The starting design is an antibody Fv that sits on a helix and the neighbouring loops and strands of its target, an ABM domain-containing protein. All structures and outcomes here are model predictions, untested by experiment.

Target: MLTRVVRMTFQEDKVEEFLENFHANKEKIRNFPGCHHLELWQDENFKNIFMTYSFWDDEAALNQYRDSELFKSVWAVTKPLFAEKPSAFSAKKMVELP

Starting design: VH: QVQLVQSGAEVKKPGASVKVSCKASGYIFTAYGIHWVRQAPGQGLEWMGRIIIYLGFPKYAPRLQDRVTMTRDTSTSTVYMELSSLRSEDTAVYYCARIVMLPPLGEDVWGQGTTVTVSS VL: DVVMTQSPLSLPVTLGQPASISCKSSQSLVNYGGDNDLNWFQQRPGQSPRRLIYKASNRFSGVPDRFSGSGSGTDFTLKISRVEAEDVGVYYCMQMLKFPYTFGQGTRLEIK

Predicted complex (target, then binder):
Amino acid sequence: MLTRVVRMTFQEDKVEEFLENFHANKEKIRNFPGCHHLELWQDENFKNIFMTYSFWDDEAALNQYRDSELFKSVWAVTKPLFAEKPSAFSAKKMVELP
Amino acid sequence: QVQLVQSGAEVKKPGASVKVSCKASGYIFTAYGIHWVRQAPGQGLEWMGRIIIYLGFPKYAPRLQDRVTMTRDTSTSTVYMELSSLRSEDTAVYYCARIVMLPPLGEDVWGQGTTVTVSS
Amino acid sequence: DVVMTQSPLSLPVTLGQPASISCKSSQSLVNYGGDNDLNWFQQRPGQSPRRLIYKASNRFSGVPDRFSGSGSGTDFTLKISRVEAEDVGVYYCMQMLKFPYTFGQGTRLEIK
Repeated sequence: MLTRVVRMTFQEDKVEEFLENFHANKEKIRNFPGCHHLELWQDENFKNIFMTYSFWDDEAALNQYRDSELFKSVWAVTKPLFAEKPSAFSAKKMVELP
Repeated sequence: QVQLVQSGAEVKKPGASVKVSCKASGYIFTAYGIHWVRQAPGQGLEWMGRIIIYLGFPKYAPRLQDRVTMTRDTSTSTVYMELSSLRSEDTAVYYCARIVMLPPLGEDVWGQGTTVTVSS
Repeated sequence: DVVMTQSPLSLPVTLGQPASISCKSSQSLVNYGGDNDLNWFQQRPGQSPRRLIYKASNRFSGVPDRFSGSGSGTDFTLKISRVEAEDVGVYYCMQMLKFPYTFGQGTRLEIK
């Protein structure tokens, strides 16, 4: 199980557009083959900073999503809304406590 | 059907406040923002601000930001716009609108307007 | 603030003839994606505004194809190819690139 985190900083007057796009596509992304979890986070201090937190079968499943028409259409709308280059990383869960 | 229904007309004295409600129905309330636009008699349109419903975060036009407050109640699908320290220049029709920022996702919806009259 | 200037402010038109409305912005409306964040609204007498055009040239669903938008940067035009009686009203351009969002003064279209 691969954890993917993407951190995005939006232009302040483009946050509404981002959220419309996210809400329109969130269920399609969540139901994409190999996706097991999807959350959207907002930075507590910077209201124009958002993070997606998602679980995928493995890197191959994540790459299939990133190569998909779904991702390409979502990203084409999202990318022009950034104020700065996003950052992302993938990780494996080593420990989980109840 | 998608609707925005606003509260009724208000008559106020200078220095008072007014709070206009805008009840949404027929769509996922939290998926869109709500904008407020006013129109003084015989005048053009003035954008007052918008609130991102999901976040509860308003952005106001600078000319009004010291006097305007926009809030929402997700349990009743209602947006509120409050304008304080009213002046005669605030006499206008006040519209709430779902202005879609990504138009392929849906269509705009406008409330019917609320007339606010400020007179001594 | 981005200032939006329309001309003419009053536009009497013969039924069935074309109409053209100019909108100029005090600064470029091109966003990071290369689109122009310019909208056109119609307000019929006694009604709420209705958006006709988004991103300078795209019609909303249900807007007749006699309405077309064009232009880029700072200069924009709304055209009606054949004016009909139902087109009477005030037309506003609106920029949605930068806060605060701003409208032009409006152009009153009337049948003469």

Numbering is sequential along each chain. H: and L: mark the binder's heavy and light chains, and target residues carry no prefix.

In CDR-H3, H:Met101, H:Leu102 and H:Leu105 lie along the helix around Glu20, while H:His35 and H:Arg50 hold Glu16. CDR-H2 also covers Val15, Leu19 and His23 and reaches Gln42, Lys47 and Phe50. The light chain meets Gln11, Asp13, Lys14 and Pro80. Each trial is compared with the baseline, the best design up to that point.

In trial 1, the predicted binding call for L:D37W is no change. L:Asp37, in CDR-L1, forms a salt bridge with Lys14. Tryptophan rests against Glu17 instead, and H:Leu102 loses its packing against Glu20. The new contact may offset the losses, and aspartate stays.

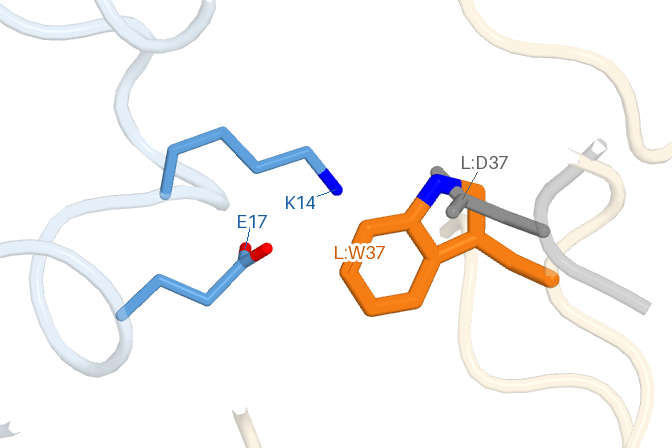
L:D37W beside Lys14 and Glu17, with the old side chain gray, the new one orange and target residues blue. Each close-up shows one of several predicted models, with close polar atoms joined by dashes; some don't hold up in repeat predictions, and the text doesn't count them.

Given H:M101H in trial 2, the binder is expected to bind worse. The methionine lies across Glu16, Glu17 and Glu20, with a backbone hydrogen bond to Glu20. The histidine variant cannot be placed reliably, so its contacts are unknown. A flexible chain plausibly follows this helix better than a polar ring does, and methionine is kept.

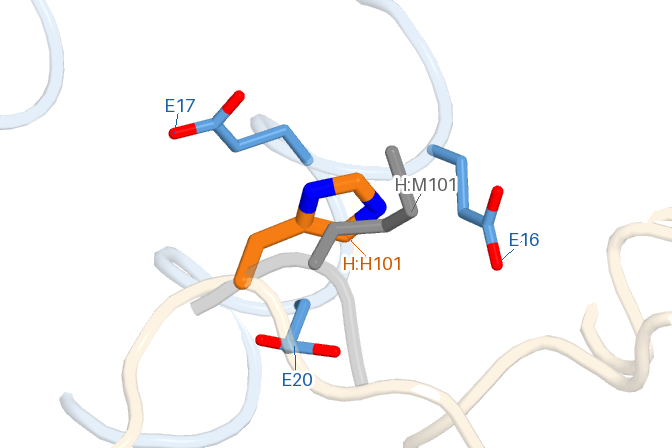
H:M101H with Glu16, Glu17 and Glu20.

With H:F57W, trial 3 is predicted to outbind the baseline. Phenylalanine at this CDR-H2 position touches Lys47, whereas tryptophan also reaches Glu12 and Val15. The larger ring probably helps by covering more of the target. The substitution joins the baseline.

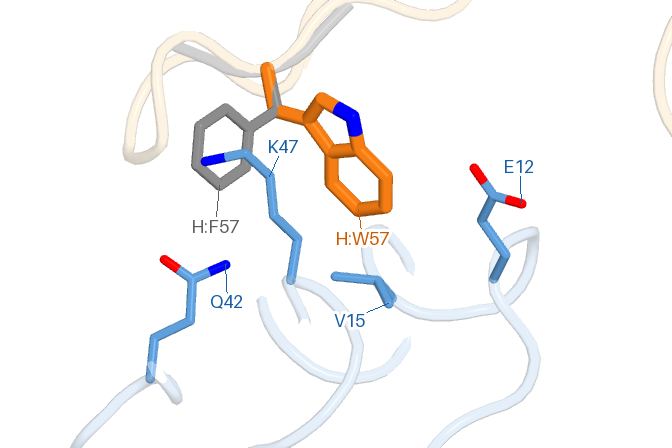
H:F57W among Glu12, Val15, Gln42 and Lys47.

In trial 4, H:W57E leaves predicted binding about the same. Glutamate gives up Glu12 and Val15, stays against Lys47 and hydrogen-bonds to Gln42. A polar contact can apparently stand in for broad packing, so this position need not be aromatic. The baseline keeps tryptophan.

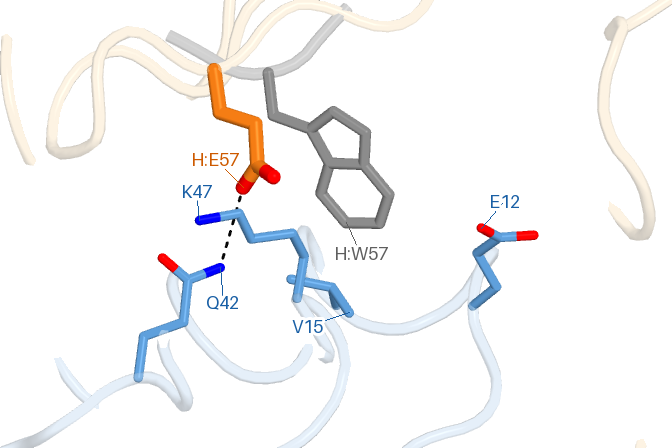
H:W57E among Glu12, Val15, Gln42 and Lys47.

For L:D37Y, trial 5, the computed call is a large loss. The aspartate that pairs with Lys14 is gone, and no dependable pose emerges. Losing the salt bridge is an incomplete explanation, since tryptophan is tolerated here on the earlier baseline. The contacts do not account for the difference, and aspartate remains.

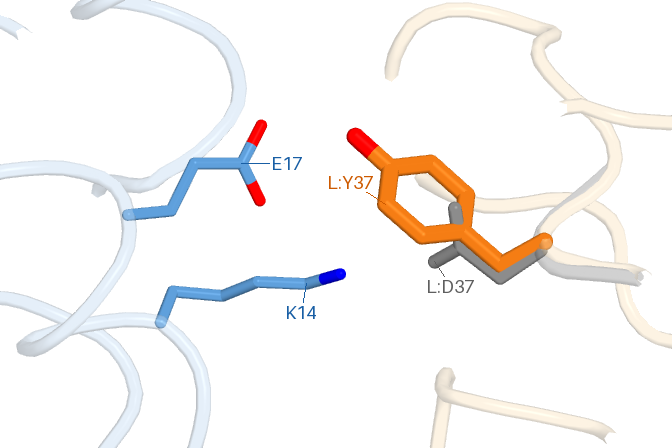
L:D37Y laid onto the earlier design's pose, near Lys14 and Glu17.

If the binder is given H:L102Q, as in trial 6, it is expected to bind much as before. Like leucine, glutamine lies against Glu17, Asn21 and Val77 and keeps the backbone hydrogen bond to Glu20, though it no longer packs there. Elsewhere, H:Leu55 leaves Phe50, and both H:Trp57 and H:Lys59 lose Glu12. Similar size may be enough to preserve the fit. Leucine is retained.

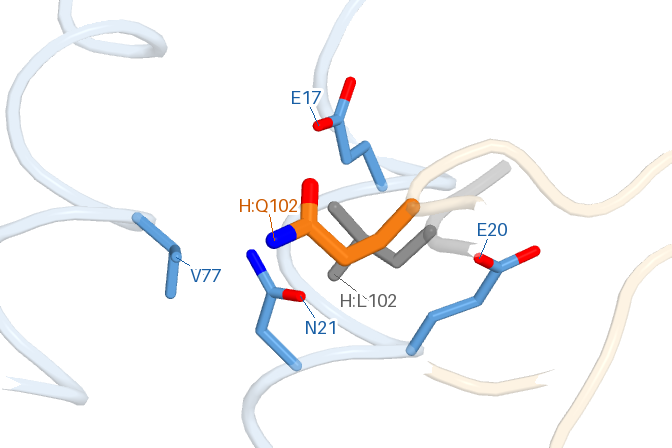
H:L102Q with Glu17, Glu20, Asn21 and Val77.

With H:L55F, trial 7 is modelled to track the baseline closely. The CDR-H2 leucine nestles against Leu19, Gln42 and Phe50. With phenylalanine the binder takes a different pose, and the ring meets Leu19 and His23. One packing arrangement seems to replace another at no profit, so the baseline stands.

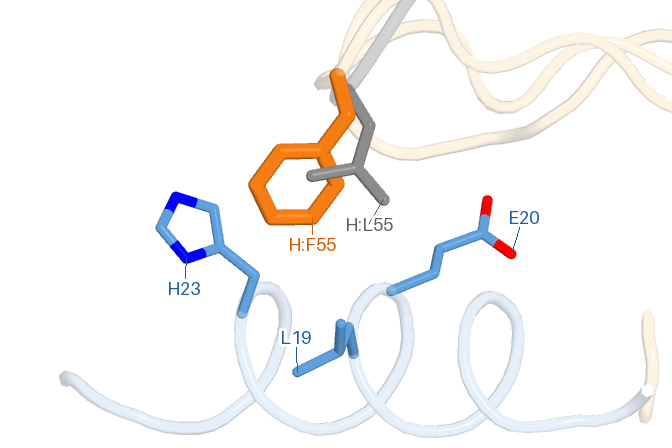
H:L55F near Leu19, Glu20 and His23, with the old binder laid onto the new pose.

In trial 8, H:A31T makes predicted binding no different. The alanine, in CDR-H1, sits against His23, while threonine only grazes His23 and Glu20. H:Leu55 also loses Gln42, and H:Trp57 loses Glu12. The added hydroxyl appears to find no partner, and the substitution is dropped.

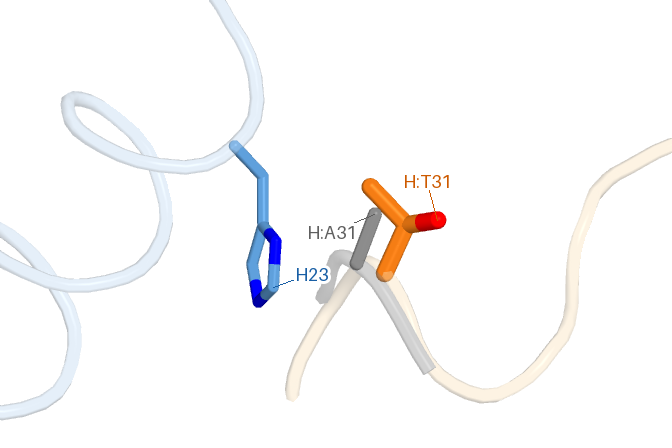
H:A31T beside His23.

The predicted call for H:M101H/L:Y101A, trial 9, is a large loss. The pair removes the methionine spanning the helix glutamates and a CDR-L3 tyrosine that only brushes Asp13 in this baseline. The resulting pose is uncertain. Histidine alone is unfavourable in trial 2, but the alanine's share is not isolated. Neither is carried forward.

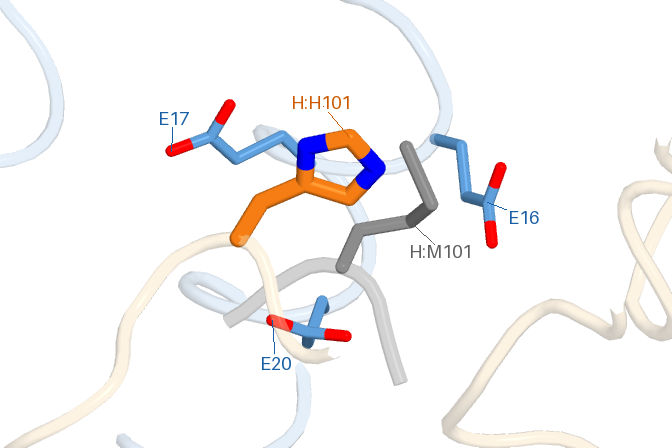
H:M101H with Glu16, Glu17 and Glu20.

Given H:M101S in trial 10, the binder is expected to bind far worse. No trustworthy pose is found, but serine is presumably too short to cover Glu16, Glu17 and Glu20 as methionine does. Note that glutamates have nonpolar stems, so even an acidic surface can reward a hydrophobic side chain. Methionine stays.

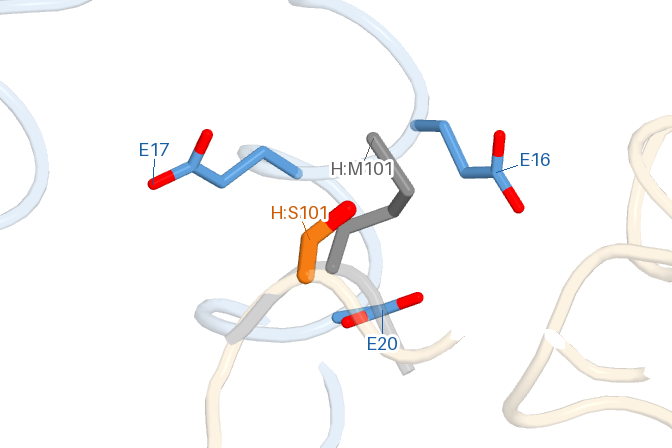
H:M101S with Glu16, Glu17 and Glu20.

With H:L102W, trial 11 is predicted to fall far below the baseline. Leucine fits among Glu17, Glu20, Asn21 and Val77, whereas the tryptophan variant has no well-defined placement. Since glutamine is tolerated, bulk is the likely problem. The substitution is discarded.

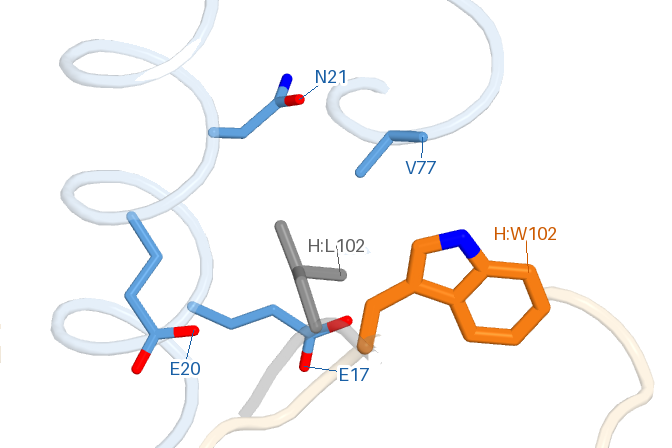
H:L102W laid onto the earlier design's pose, with Glu17, Glu20, Asn21 and Val77.

In trial 12, H:Y54E/H:L55I makes predicted binding much stronger. In CDR-H2, H:Tyr54 simply leans on His23; glutamate keeps that contact and adds a hydrogen bond to it. Isoleucine retains Gln42 but lets go of Leu19 and Phe50, and H:Ala31 parts from His23. A carboxylate is a natural partner for histidine, which may explain the gain, but neither substitution is tested alone. Both enter the baseline.

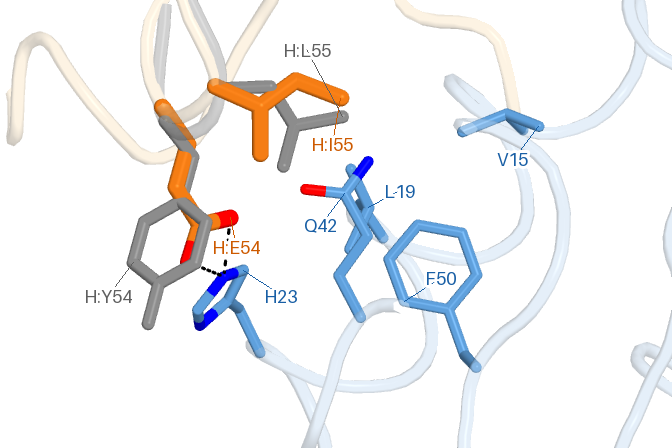
H:Y54E/H:L55I with Val15, Leu19, His23, Gln42 and Phe50.

For H:Y32Q, trial 13, the computed call is no change. The CDR-H1 tyrosine rests on Glu20, which glutamine hardly reaches. This suggests that the ring's contact contributes little. Tyrosine remains in place.

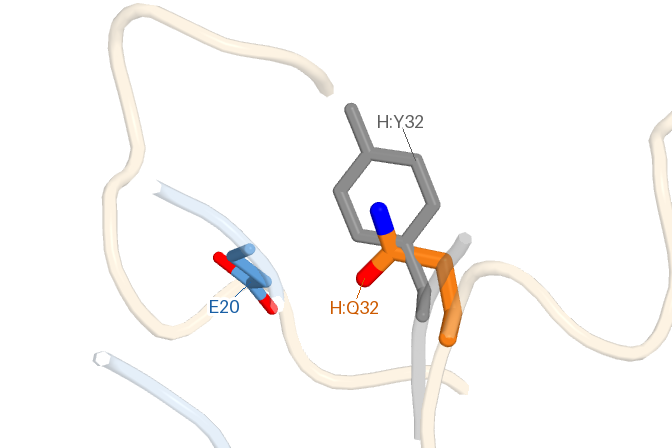
H:Y32Q beside Glu20.

If the binder is given H:G56D, as in trial 14, it is expected to bind better. The CDR-H2 glycine has no persistent target contact, and aspartate only skims Lys47. Its neighbour H:Ile55, however, gains packing against Leu19 and a backbone hydrogen bond to Lys47. The benefit may come from a better-seated loop, perhaps aided by attraction to the lysine. Aspartate is carried forward.

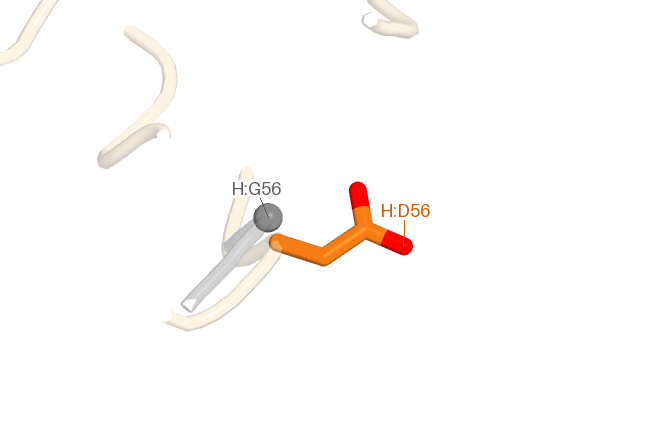
H:G56D, with no target residue close enough to be drawn.

With H:A31E, trial 15 is modelled to outbind the baseline. Alanine now makes only glancing contact with Glu20. Glutamate extends along His23 and forms a salt bridge with Lys26. Length and charge together probably supply what threonine lacks in trial 8, and the substitution is kept.

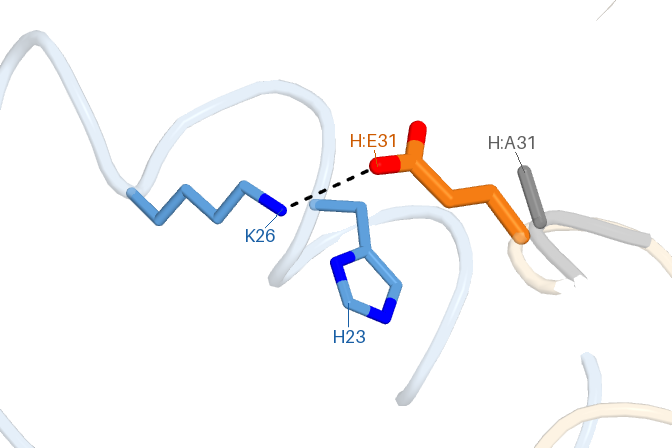
H:A31E with His23 and Lys26.

In trial 16, H:I55E makes predicted binding much weaker. Glutamate preserves isoleucine's contacts with Leu19, Gln42 and Lys47, reaches Phe50 and hydrogen-bonds to Gln42, while H:Leu102 regains Glu17. These contacts alone do not explain the loss. A likely cost is stripping water from a charge beside Leu19 and Phe50, possibly compounded by repulsion from H:Glu54 and H:Asp56. Isoleucine stays.

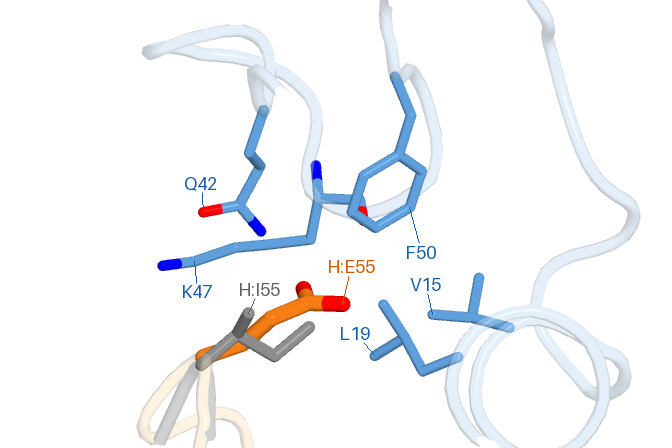
H:I55E with Val15, Leu19, Gln42, Lys47 and Phe50.

The predicted call for L:G33L, trial 17, is a loss. The CDR-L1 glycine scarcely meets Pro80, while leucine settles against it, and H:Leu102 picks up Glu17. However, H:His35 loses its packing against Glu16, and L:Tyr101 its hydrogen bond to the Asp13 backbone. Bulk at the edge may disturb more valuable contacts, and glycine is retained.

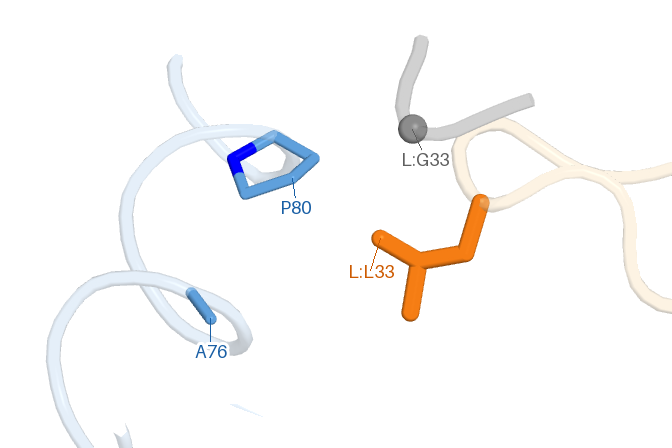
L:G33L beside Ala76 and Pro80.

The best design overall is that of trial 15, carrying H:A31E/H:Y54E/H:L55I/H:G56D/H:F57W. It is predicted to bind far better than the start, and its interface is modelled with confidence.

Final design: VH: QVQLVQSGAEVKKPGASVKVSCKASGYIFTEYGIHWVRQAPGQGLEWMGRIIIEIDWPKYAPRLQDRVTMTRDTSTSTVYMELSSLRSEDTAVYYCARIVMLPPLGEDVWGQGTTVTVSS VL: DVVMTQSPLSLPVTLGQPASISCKSSQSLVNYGGDNDLNWFQQRPGQSPRRLIYKASNRFSGVPDRFSGSGSGTDFTLKISRVEAEDVGVYYCMQMLKFPYTFGQGTRLEIK

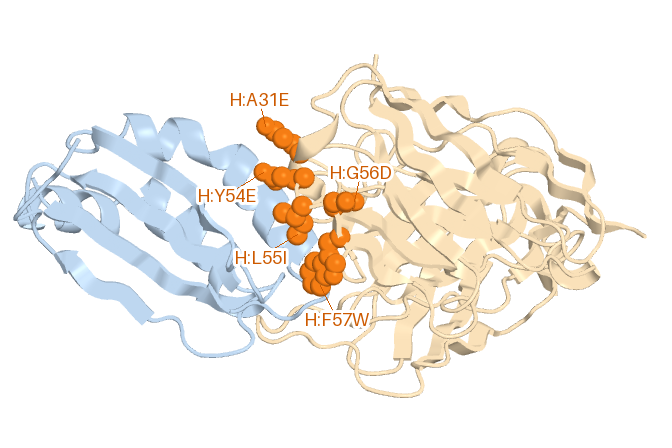
The whole final complex, with the target pale blue, the binder pale orange and side chains that differ from the start as orange spheres.

Against this target, the predictions favour a CDR-H3 that fits the acidic helix closely, with methionine at H:101 and a medium-sized residue, leucine or glutamine, at H:102, each making a backbone hydrogen bond to Glu20. Around this core, H:His35 and H:Arg50 hold Glu16, H:Lys59 pairs with Glu12, and the light chain engages Asp13 and Lys14. Toward His23, Lys26 and Lys47, they favour acidic side chains: glutamate at H:31, aspartate at H:56, and glutamate at H:54 in combination with isoleucine at H:55. Position H:55 suits a hydrophobic residue, while H:57 accepts tryptophan or glutamate about equally.

The predictions argue against histidine or serine at H:101, tryptophan at H:102, glutamate at H:55, tyrosine at L:37 and leucine at L:33. Added contacts appear to help only when the side chain suits its surroundings and leaves the core undisturbed.